# Side-chain recognition between a helical minibinder and a YbjN domain

A loop arginine supplies the only positive charge in the site examined here, on a bacterial YbjN domain-containing protein. The rest of the site mixes aliphatic, small and acidic residues across strands and loops. The binder was a 66-residue helical miniprotein. All structures and changes in binding were computational predictions, and none was measured in the laboratory.

Target sequence: MKIGHLVQIAADLEEAGLIWQPEIGDEVSEKSQPVRVSILVDPQGMTPSELRTTFLWLPTVEQLINQLEARQAILFHAGLELSEKEYCYRTVIRASVGEFEASAQTLRCALALSMRDFLLAKNYAVN

Starting binder sequence: SQYEHAKRQLNLVLKNLRKFLKQGDSKRFLIQVRAFHKILDLNPSDYEDEKREFSKLVSKYEKKVQ

In silico complex, binder last:
Amino acid sequence: MKIGHLVQIAADLEEAGLIWQPEIGDEVSEKSQPVRVSILVDPQGMTPSELRTTFLWLPTVEQLINQLEARQAILFHAGLELSEKEYCYRTVIRASVGEFEASAQTLRCALALSMRDFLLAKNYAVN
Amino acid sequence: SQYEHAKRQLNLVLKNLRKFLKQGDSKRFLIQVRAFHKILDLNPSDYEDEKREFSKLVSKYEKKVQ
Repeated sequence: MKIGHLVQIAADLEEAGLIWQPEIGDEVSEKSQPVRVSILVDPQGMTPSELRTTFLWLPTVEQLINQLEARQAILFHAGLELSEKEYCYRTVIRASVGEFEASAQTLRCALALSMRDFLLAKNYAVN
Repeated sequence: SQYEHAKRQLNLVLKNLRKFLKQGDSKRFLIQVRAFHKILDLNPSDYEDEKREFSKLVSKYEKKVQ
């Protein structure tokens, strides 16, 4: 359940314009078999474009933070919080286009959700 | 299955480790060491033979760079 949620959020990130720069060791999901999560070990001569067509990048927390920094956005808050008698992670991204808050059962998912909303808002602002 | 897929990935990493050790390519060797650990983290099943071979290759590497 957790990994399926992350895979869906990662698909949303790709659609929102997150561009994967492939590196060996990256966590990926096969687009032909989305429930299959693996590690990129050997690109076998595929170009970055071919890798993006074949695999969905599952970014780590660190990779997401690097993406925020590249876009001059700030991870303003990240923490484990008690909400309505349940523990969850909450993240807040601050950028010129606004603030983007999300909560999830893992820090990775919460941050990815905030990132998705940030990217969508940024796309709209350019228009 | 996920078990068999991970086993194939571990063996591909072992092949790459042997290759880069022979070539003296420390940078690519260490990248594959990290990939091996990441695969194990995603797949907490029993991969005794692969782990044993991995340990041998890491030991050879450590001796070579000393």

The binder's first two helices faced the target's strand residues Gly25, Glu27, Val37, Ser38 and Ile39 and its loop residues Ile24, Arg36, Val41 and Asp42. Each trial was compared with the parent sequence, meaning the best design up to that point.

## Trial 1: Gln2→Arg

Binder Gln2, at the start of helix 1, hydrogen-bonded to the backbone of target Val37. Its replacement by arginine was predicted to hurt binding. The variant had no reliable docked arrangement and was set aside. Arginine may have been too long to reproduce the amide's bond, and its charge may have been unwelcome near target Arg36.

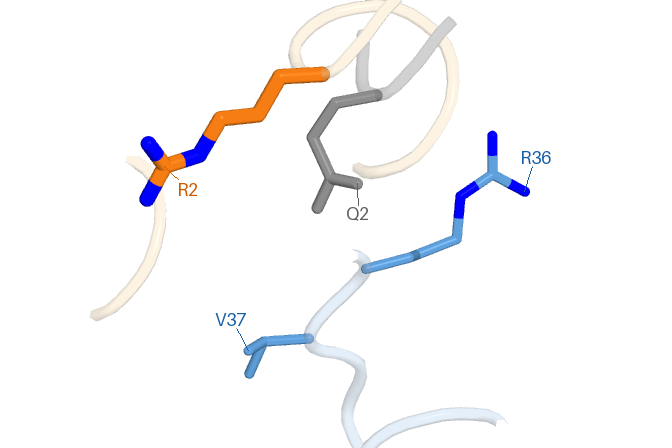
Gln2→Arg beside target Arg36 and Val37, with the old side chain in gray, the new in orange and target residues in blue. Only one of the repeated predictions is pictured each time, with dashes for its possible hydrogen bonds; the text counts only contacts that most of the models share.

## Trial 2: Leu12→Ala

Binder Leu12, in helix 1, rested against target Val41. With Leu12→Ala, the modelled association deteriorated. The complex could not be placed with confidence, and leucine stayed. A methyl group was probably too short to cover the valine.

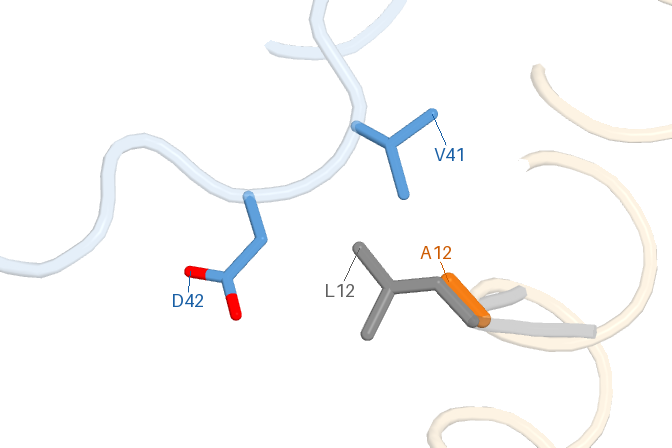
Leu12→Ala with target Val41 and Asp42.

## Trial 3: His5→Glu/Lys38→His

Binder His5, in helix 1, lay against target Arg36 and Ser38. Binder Lys38, in helix 2, hydrogen-bonded to the backbone of target Gly25 and leaned on Gly25 and Ile39. In this binder, the paired mutations greatly reduced predicted binding. No dependable pose emerged, and both were dropped. Histidine lacks lysine's reach, but the loss could not be assigned to either mutation alone.

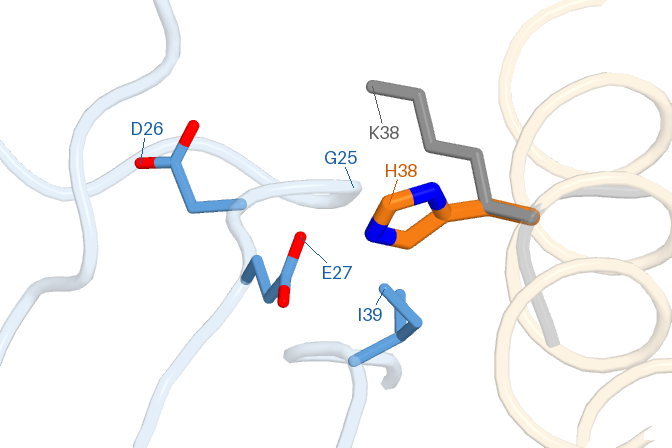
Lys38→His, superimposed on the parent's pose, with target Gly25, Asp26, Glu27 and Ile39.

## Trial 4: Leu12→Tyr

Binder Leu12, the neighbor of target Val41, was next exchanged for an aromatic residue. Compared with the parent sequence, Leu12→Tyr produced roughly equivalent computed binding. The ring touched target Val41 and Asp42, but binder His5 and Arg8 drew away from target Arg36, and binder Gln32 lost its bond to the target's Val41 backbone. Gains and losses may have cancelled, and leucine was retained.

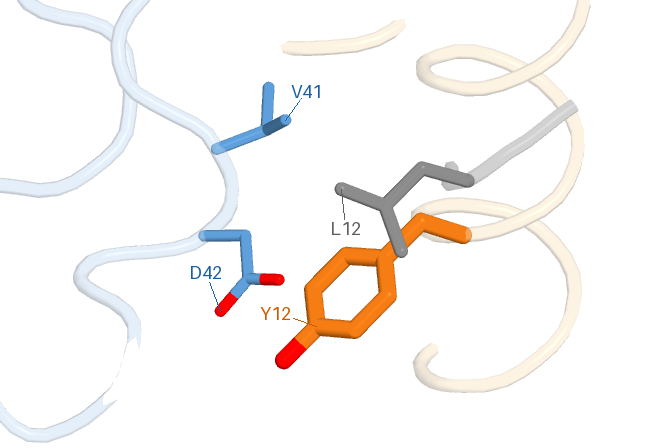
Leu12→Tyr with target Val41 and Asp42.

## Trial 5: Lys38→Thr

Binder Lys38, which spanned target Gly25 and Ile39, was now mutated alone. Incorporating threonine was expected to reduce affinity sharply. The variant found no convincing position on the target and was discarded. A short, branched side chain presumably could neither lie across the isoleucine nor deliver a hydrogen-bond donor to the glycine backbone.

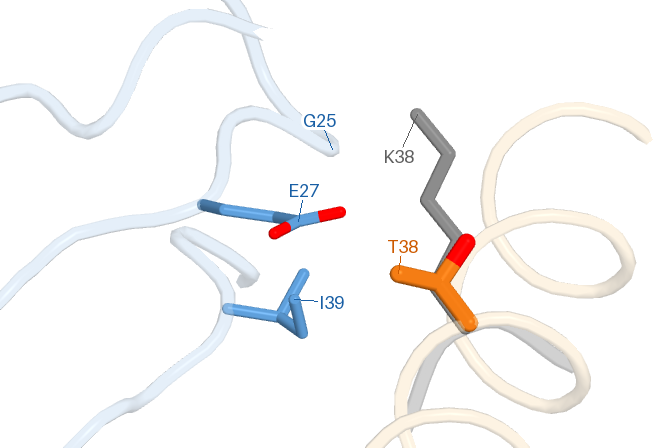
Lys38→Thr with target Gly25, Glu27 and Ile39.

## Trial 6: Asn16→His/Gln32→Tyr

Binder Asn16, in helix 1, only grazed target Val41 and Asp42, while binder Gln32, in helix 2, hydrogen-bonded to the Val41 backbone. Together, the mutations were predicted to help binding greatly, and the variant became the parent sequence.

Tyr32 preserved the backbone bond and added packing against target Ile24. His16 merely brushed Val41, and binder Leu12 now reached target Asp42. Tyrosine's combination of a polar tip and a broad nonpolar face offered a plausible explanation, although neither mutation was tested alone.

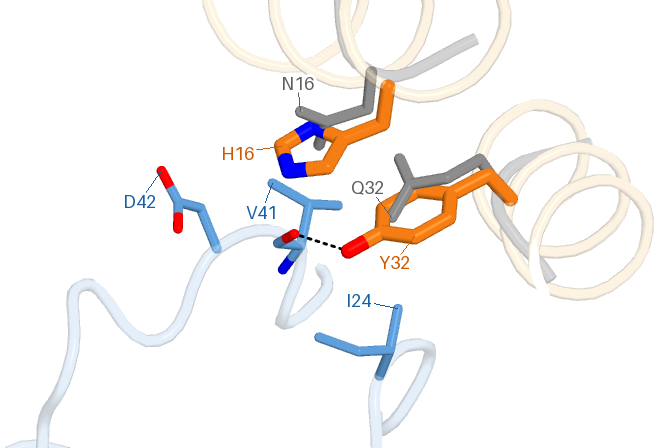
Asn16→His/Gln32→Tyr with target Ile24, Val41 and Asp42.

## Trial 7: Phe20→Tyr

Binder Phe20, in helix 1, had no persistent contact with the target. With Phe20→Tyr, the predicted association seemed to hold. Tyrosine likewise stayed clear of the interface, though binder Leu12 lost touch with target Asp42. The added hydroxyl apparently had no target partner, and it was not carried forward.

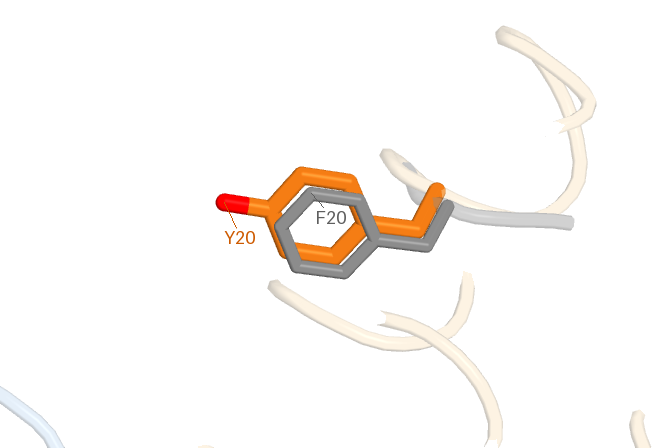
Phe20→Tyr, with no target residue near enough to be drawn.

## Trial 8: Tyr32→Gln/Lys38→Leu

Binder Tyr32 engaged target Ile24 and the Val41 backbone, and binder Lys38 engaged target Gly25 and Ile39. Restoring glutamine while introducing leucine greatly reduced modelled binding. The docking became uncertain, and the parent sequence stood. Glutamine had supported a defined pose in the starting design, so suspicion fell on leucine, whose side chain cannot hydrogen-bond. Losing the tyrosine ring may also have contributed.

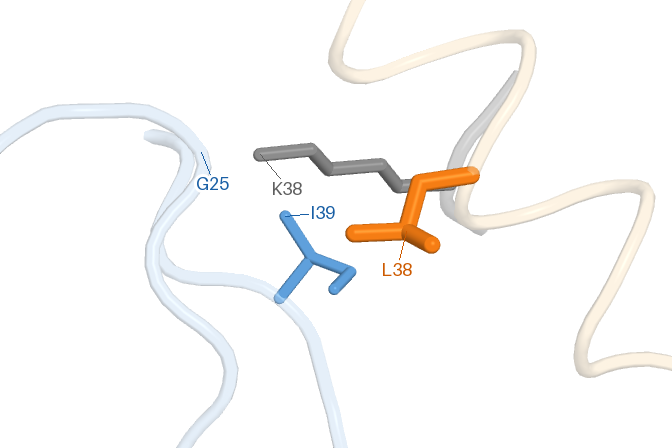
Lys38→Leu, superimposed on the parent's pose, with target Gly25 and Ile39.

## Trial 9: Leu42→Ser

Binder Leu42, in helix 2, nestled against target Glu27, Val37, Ser38 and Ile39. Relative to the parent sequence, Leu42→Ser produced much looser predicted binding. No well-defined complex remained, and the mutation was rejected. Small, polar serine probably left uncovered the strand surface that leucine had shielded from water.

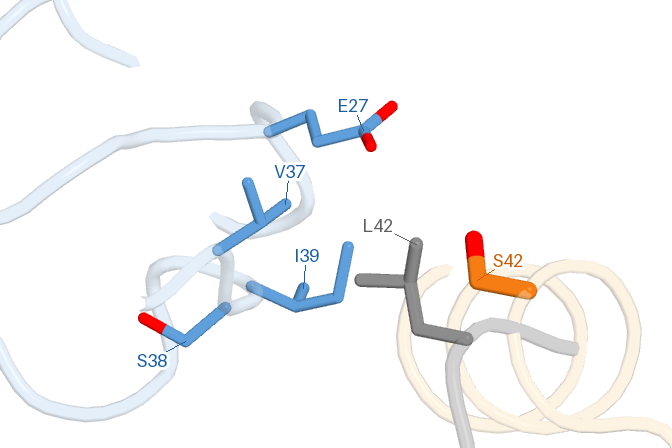
Leu42→Ser with target Glu27, Val37, Ser38 and Ile39.

## Trial 10: Ala35→Val

Binder Ala35, in helix 2, sat at the margin of contact with target Gly25, Ile39 and Val41. Incorporating valine was expected to boost affinity, and the variant became the parent sequence.

Val35 touched the same residues and target Ile24, all lightly. The clearer changes lay nearby: binder His16 gained a hydrogen bond to target Asp42, and binder Tyr32 settled against target Val41. Binder Leu12 and Ile31 lost their contacts with target Asp42 and Ile24, respectively. The extra bulk may have worked indirectly, by adjusting how the helices sat.

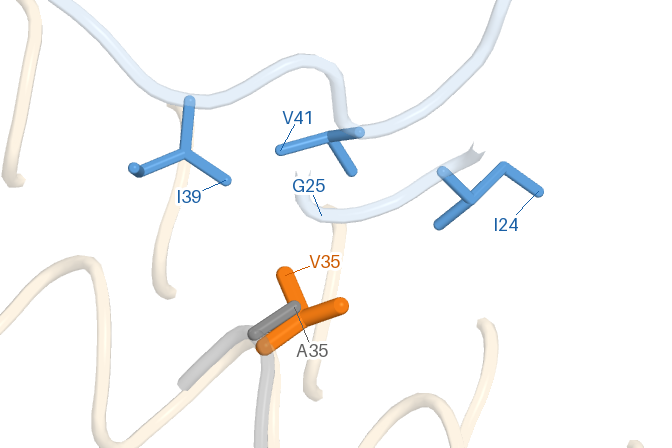
Ala35→Val with target Ile24, Gly25, Ile39 and Val41.

## Trial 11: Gln9→Arg

Binder Gln9, in helix 1, hydrogen-bonded to the backbone of target Ile39 and lay against target Val41. Arginine here was predicted to hurt binding severely and was not kept. It made both interactions, yet binder Gln2 lost its bond to the target's Val37 backbone. The longer side chain may have displaced the start of the helix, though the contacts did not fully explain so large a loss.

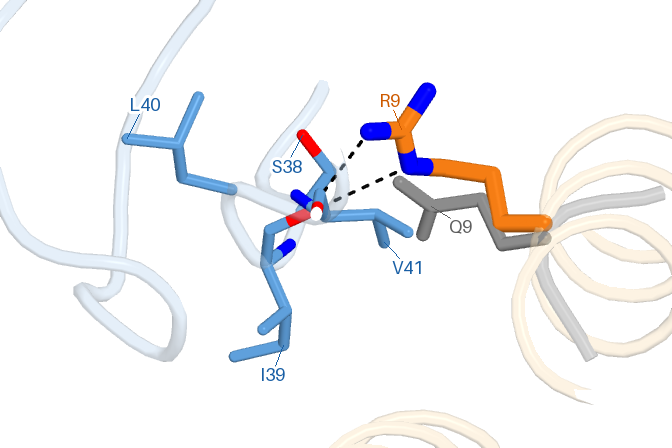
Gln9→Arg with target Ser38, Ile39, Leu40 and Val41.

## Trial 12: His5→Asp

Binder His5 rested against target Arg36. With His5→Asp, the computed association deteriorated greatly, and histidine stayed. Aspartate formed a salt bridge with Arg36, and binder Ile31 regained target Ile24. However, binder Gln2 lost its bond to target Val37, and binder Leu42 pulled away from target Val37 and Ser38. An exposed ion pair was apparently poor compensation for a looser fit along the strand.

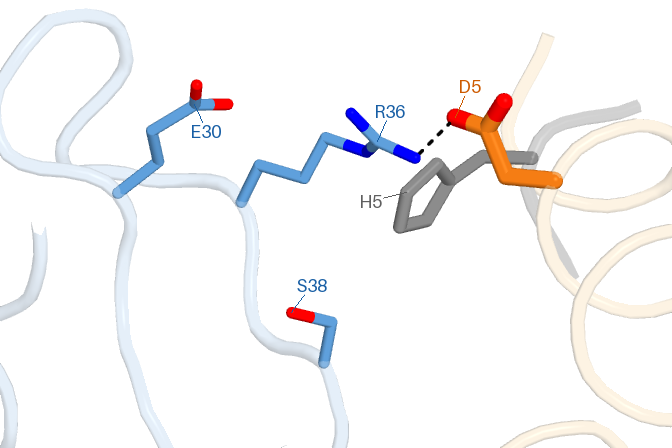
His5→Asp with target Glu30, Arg36 and Ser38.

## Trial 13: Leu14→Asn/Ser55→Ala

Neither binder Leu14, in helix 1, nor Ser55, in helix 3, made lasting contact with the target. In this binder, the two mutations did not appreciably alter predicted binding. The new side chains also remained outside the interface, which probably explained the indifference. Neither was adopted.

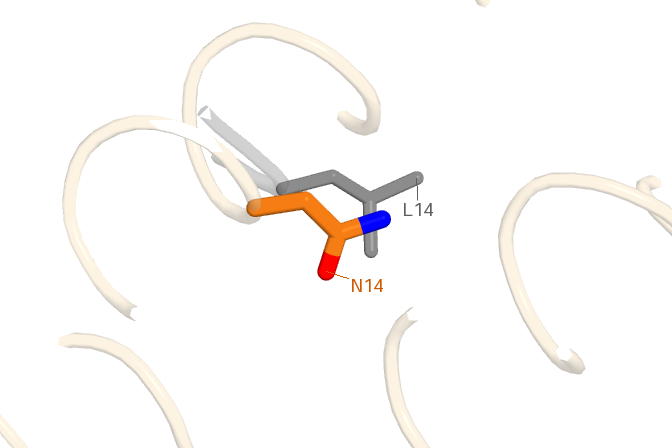
Leu14→Asn, with no target residue within drawing range.

## Trial 14: His5→Arg/Lys38→Met

Binder His5 adjoined target Arg36, while binder Lys38 lay over target Ile39 and bonded to the Gly25 backbone. Compared with the parent sequence, the double mutant showed far looser modelled binding. It lacked a trustworthy pose and was abandoned. Methionine approximates lysine's shape without its ammonium group, and the new arginine may have repelled Arg36. Either could have been responsible.

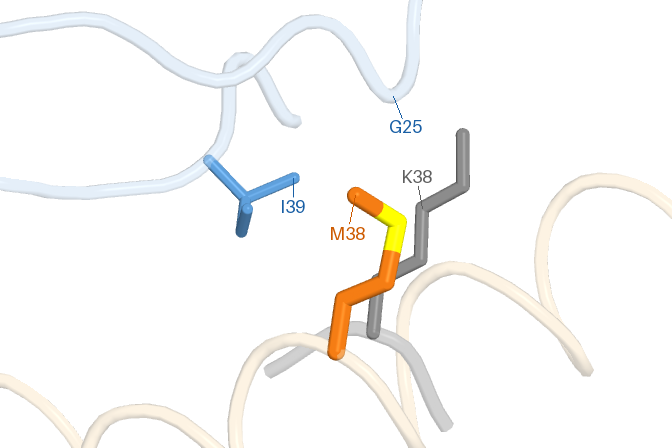
Lys38→Met with target Gly25 and Ile39.

## Trial 15: Leu12→Arg

Binder Leu12 still bordered target Val41. Incorporating arginine was expected to leave affinity about the same, and the parent sequence was unchanged. Arg12 maintained the Val41 contact, presumably through its aliphatic stem. Since tyrosine had also been tolerated and alanine had not, this position seemed to need reach more than a particular chemistry.

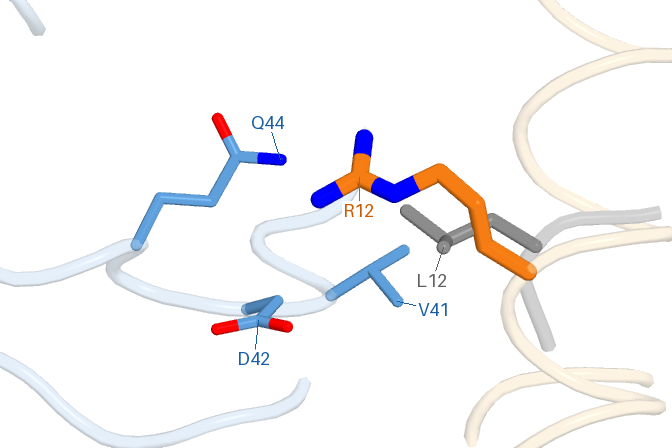
Leu12→Arg with target Val41, Asp42 and Gln44.

## Trial 16: Gln9→Val/His16→Arg

Binder Gln9 bonded to the target's Ile39 backbone and touched Val41, and binder His16 bonded to target Asp42. The combined mutations were predicted to hurt binding badly. No credible arrangement was found, and neither was kept. Valine's side chain could not replace the glutamine's hydrogen bond, and arginine may have fitted poorly despite complementing Asp42 in charge. Their separate effects remained unresolved.

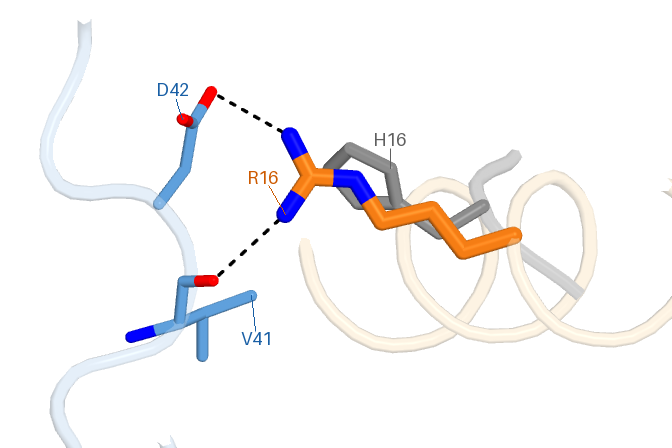
His16→Arg with target Val41 and Asp42.

## Trial 17: Ile39→Phe

Binder Ile39, in helix 2, met the target's own Ile39. With Ile39→Phe, the modelled association weakened drastically. The binder's placement became indeterminate, and isoleucine was retained. Both residues are hydrophobic, so the likely difficulty was shape, with a rigid ring crowding a close aliphatic contact.

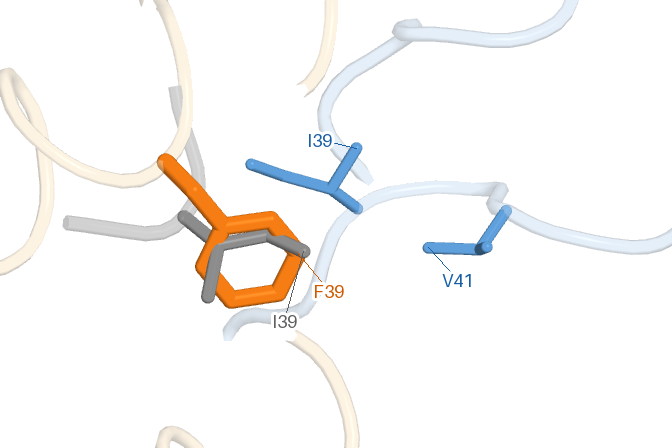
Binder Ile39→Phe with target Ile39 and Val41.

## Trial 18: Val13→Ala

Binder Val13, in helix 1, pressed against target Val41. In this binder, Val13→Ala boosted predicted binding and was adopted. Alanine scarcely reached Val41, but binder Val35 now packed against it. Removing bulk from helix 1 may have let the target's valine settle toward helix 2, and alanine's greater helix propensity may also have helped.

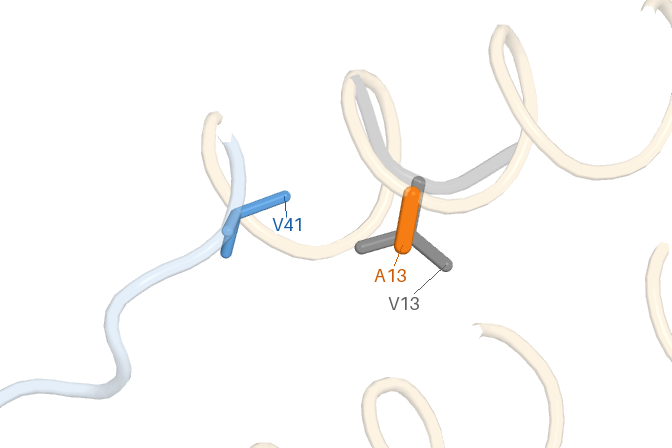
Val13→Ala with target Val41.

## The resulting design

The best design carried Val13→Ala/Asn16→His/Gln32→Tyr/Ala35→Val. It was predicted to bind far better than the starting sequence, with a confidently modelled interface.

Final binder sequence: SQYEHAKRQLNLALKHLRKFLKQGDSKRFLIYVRVFHKILDLNPSDYEDEKREFSKLVSKYEKKVQ

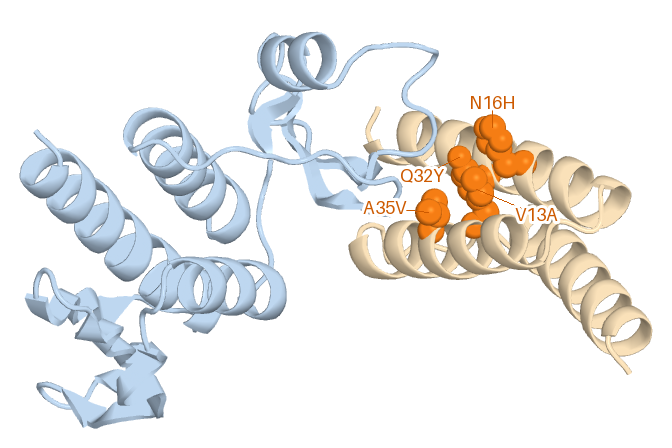
The final complex, with the target in pale blue, the binder in pale orange and side chains that differ from the start as orange spheres.

## What the target asks of a binder

The predictions favored side-chain hydrogen bonds to the target's backbone: from binder Gln2 to Val37, Gln9 to Ile39, Tyr32 to Val41 and Lys38 to Gly25. Every variant lacking Lys38 fared far worse, although only threonine was tested alone.

They also favored closely fitted nonpolar packing. Binder Leu42 and Ile39 suited the strand around target Ile39. Target Val41 was best surrounded by a side chain with reach at binder position 12, a small alanine at 13, valine at 35 and the tyrosine ring at 32, which also covered target Ile24. At the edges, binder His16 bonded to target Asp42 and binder His5 lay against target Arg36.

The predictions disfavored small residues at binder positions 12 and 42, phenylalanine at 39, arginine at 2 or 9, and aspartate at 5, even with its salt bridge. Mutations away from the interface offered no computed gain.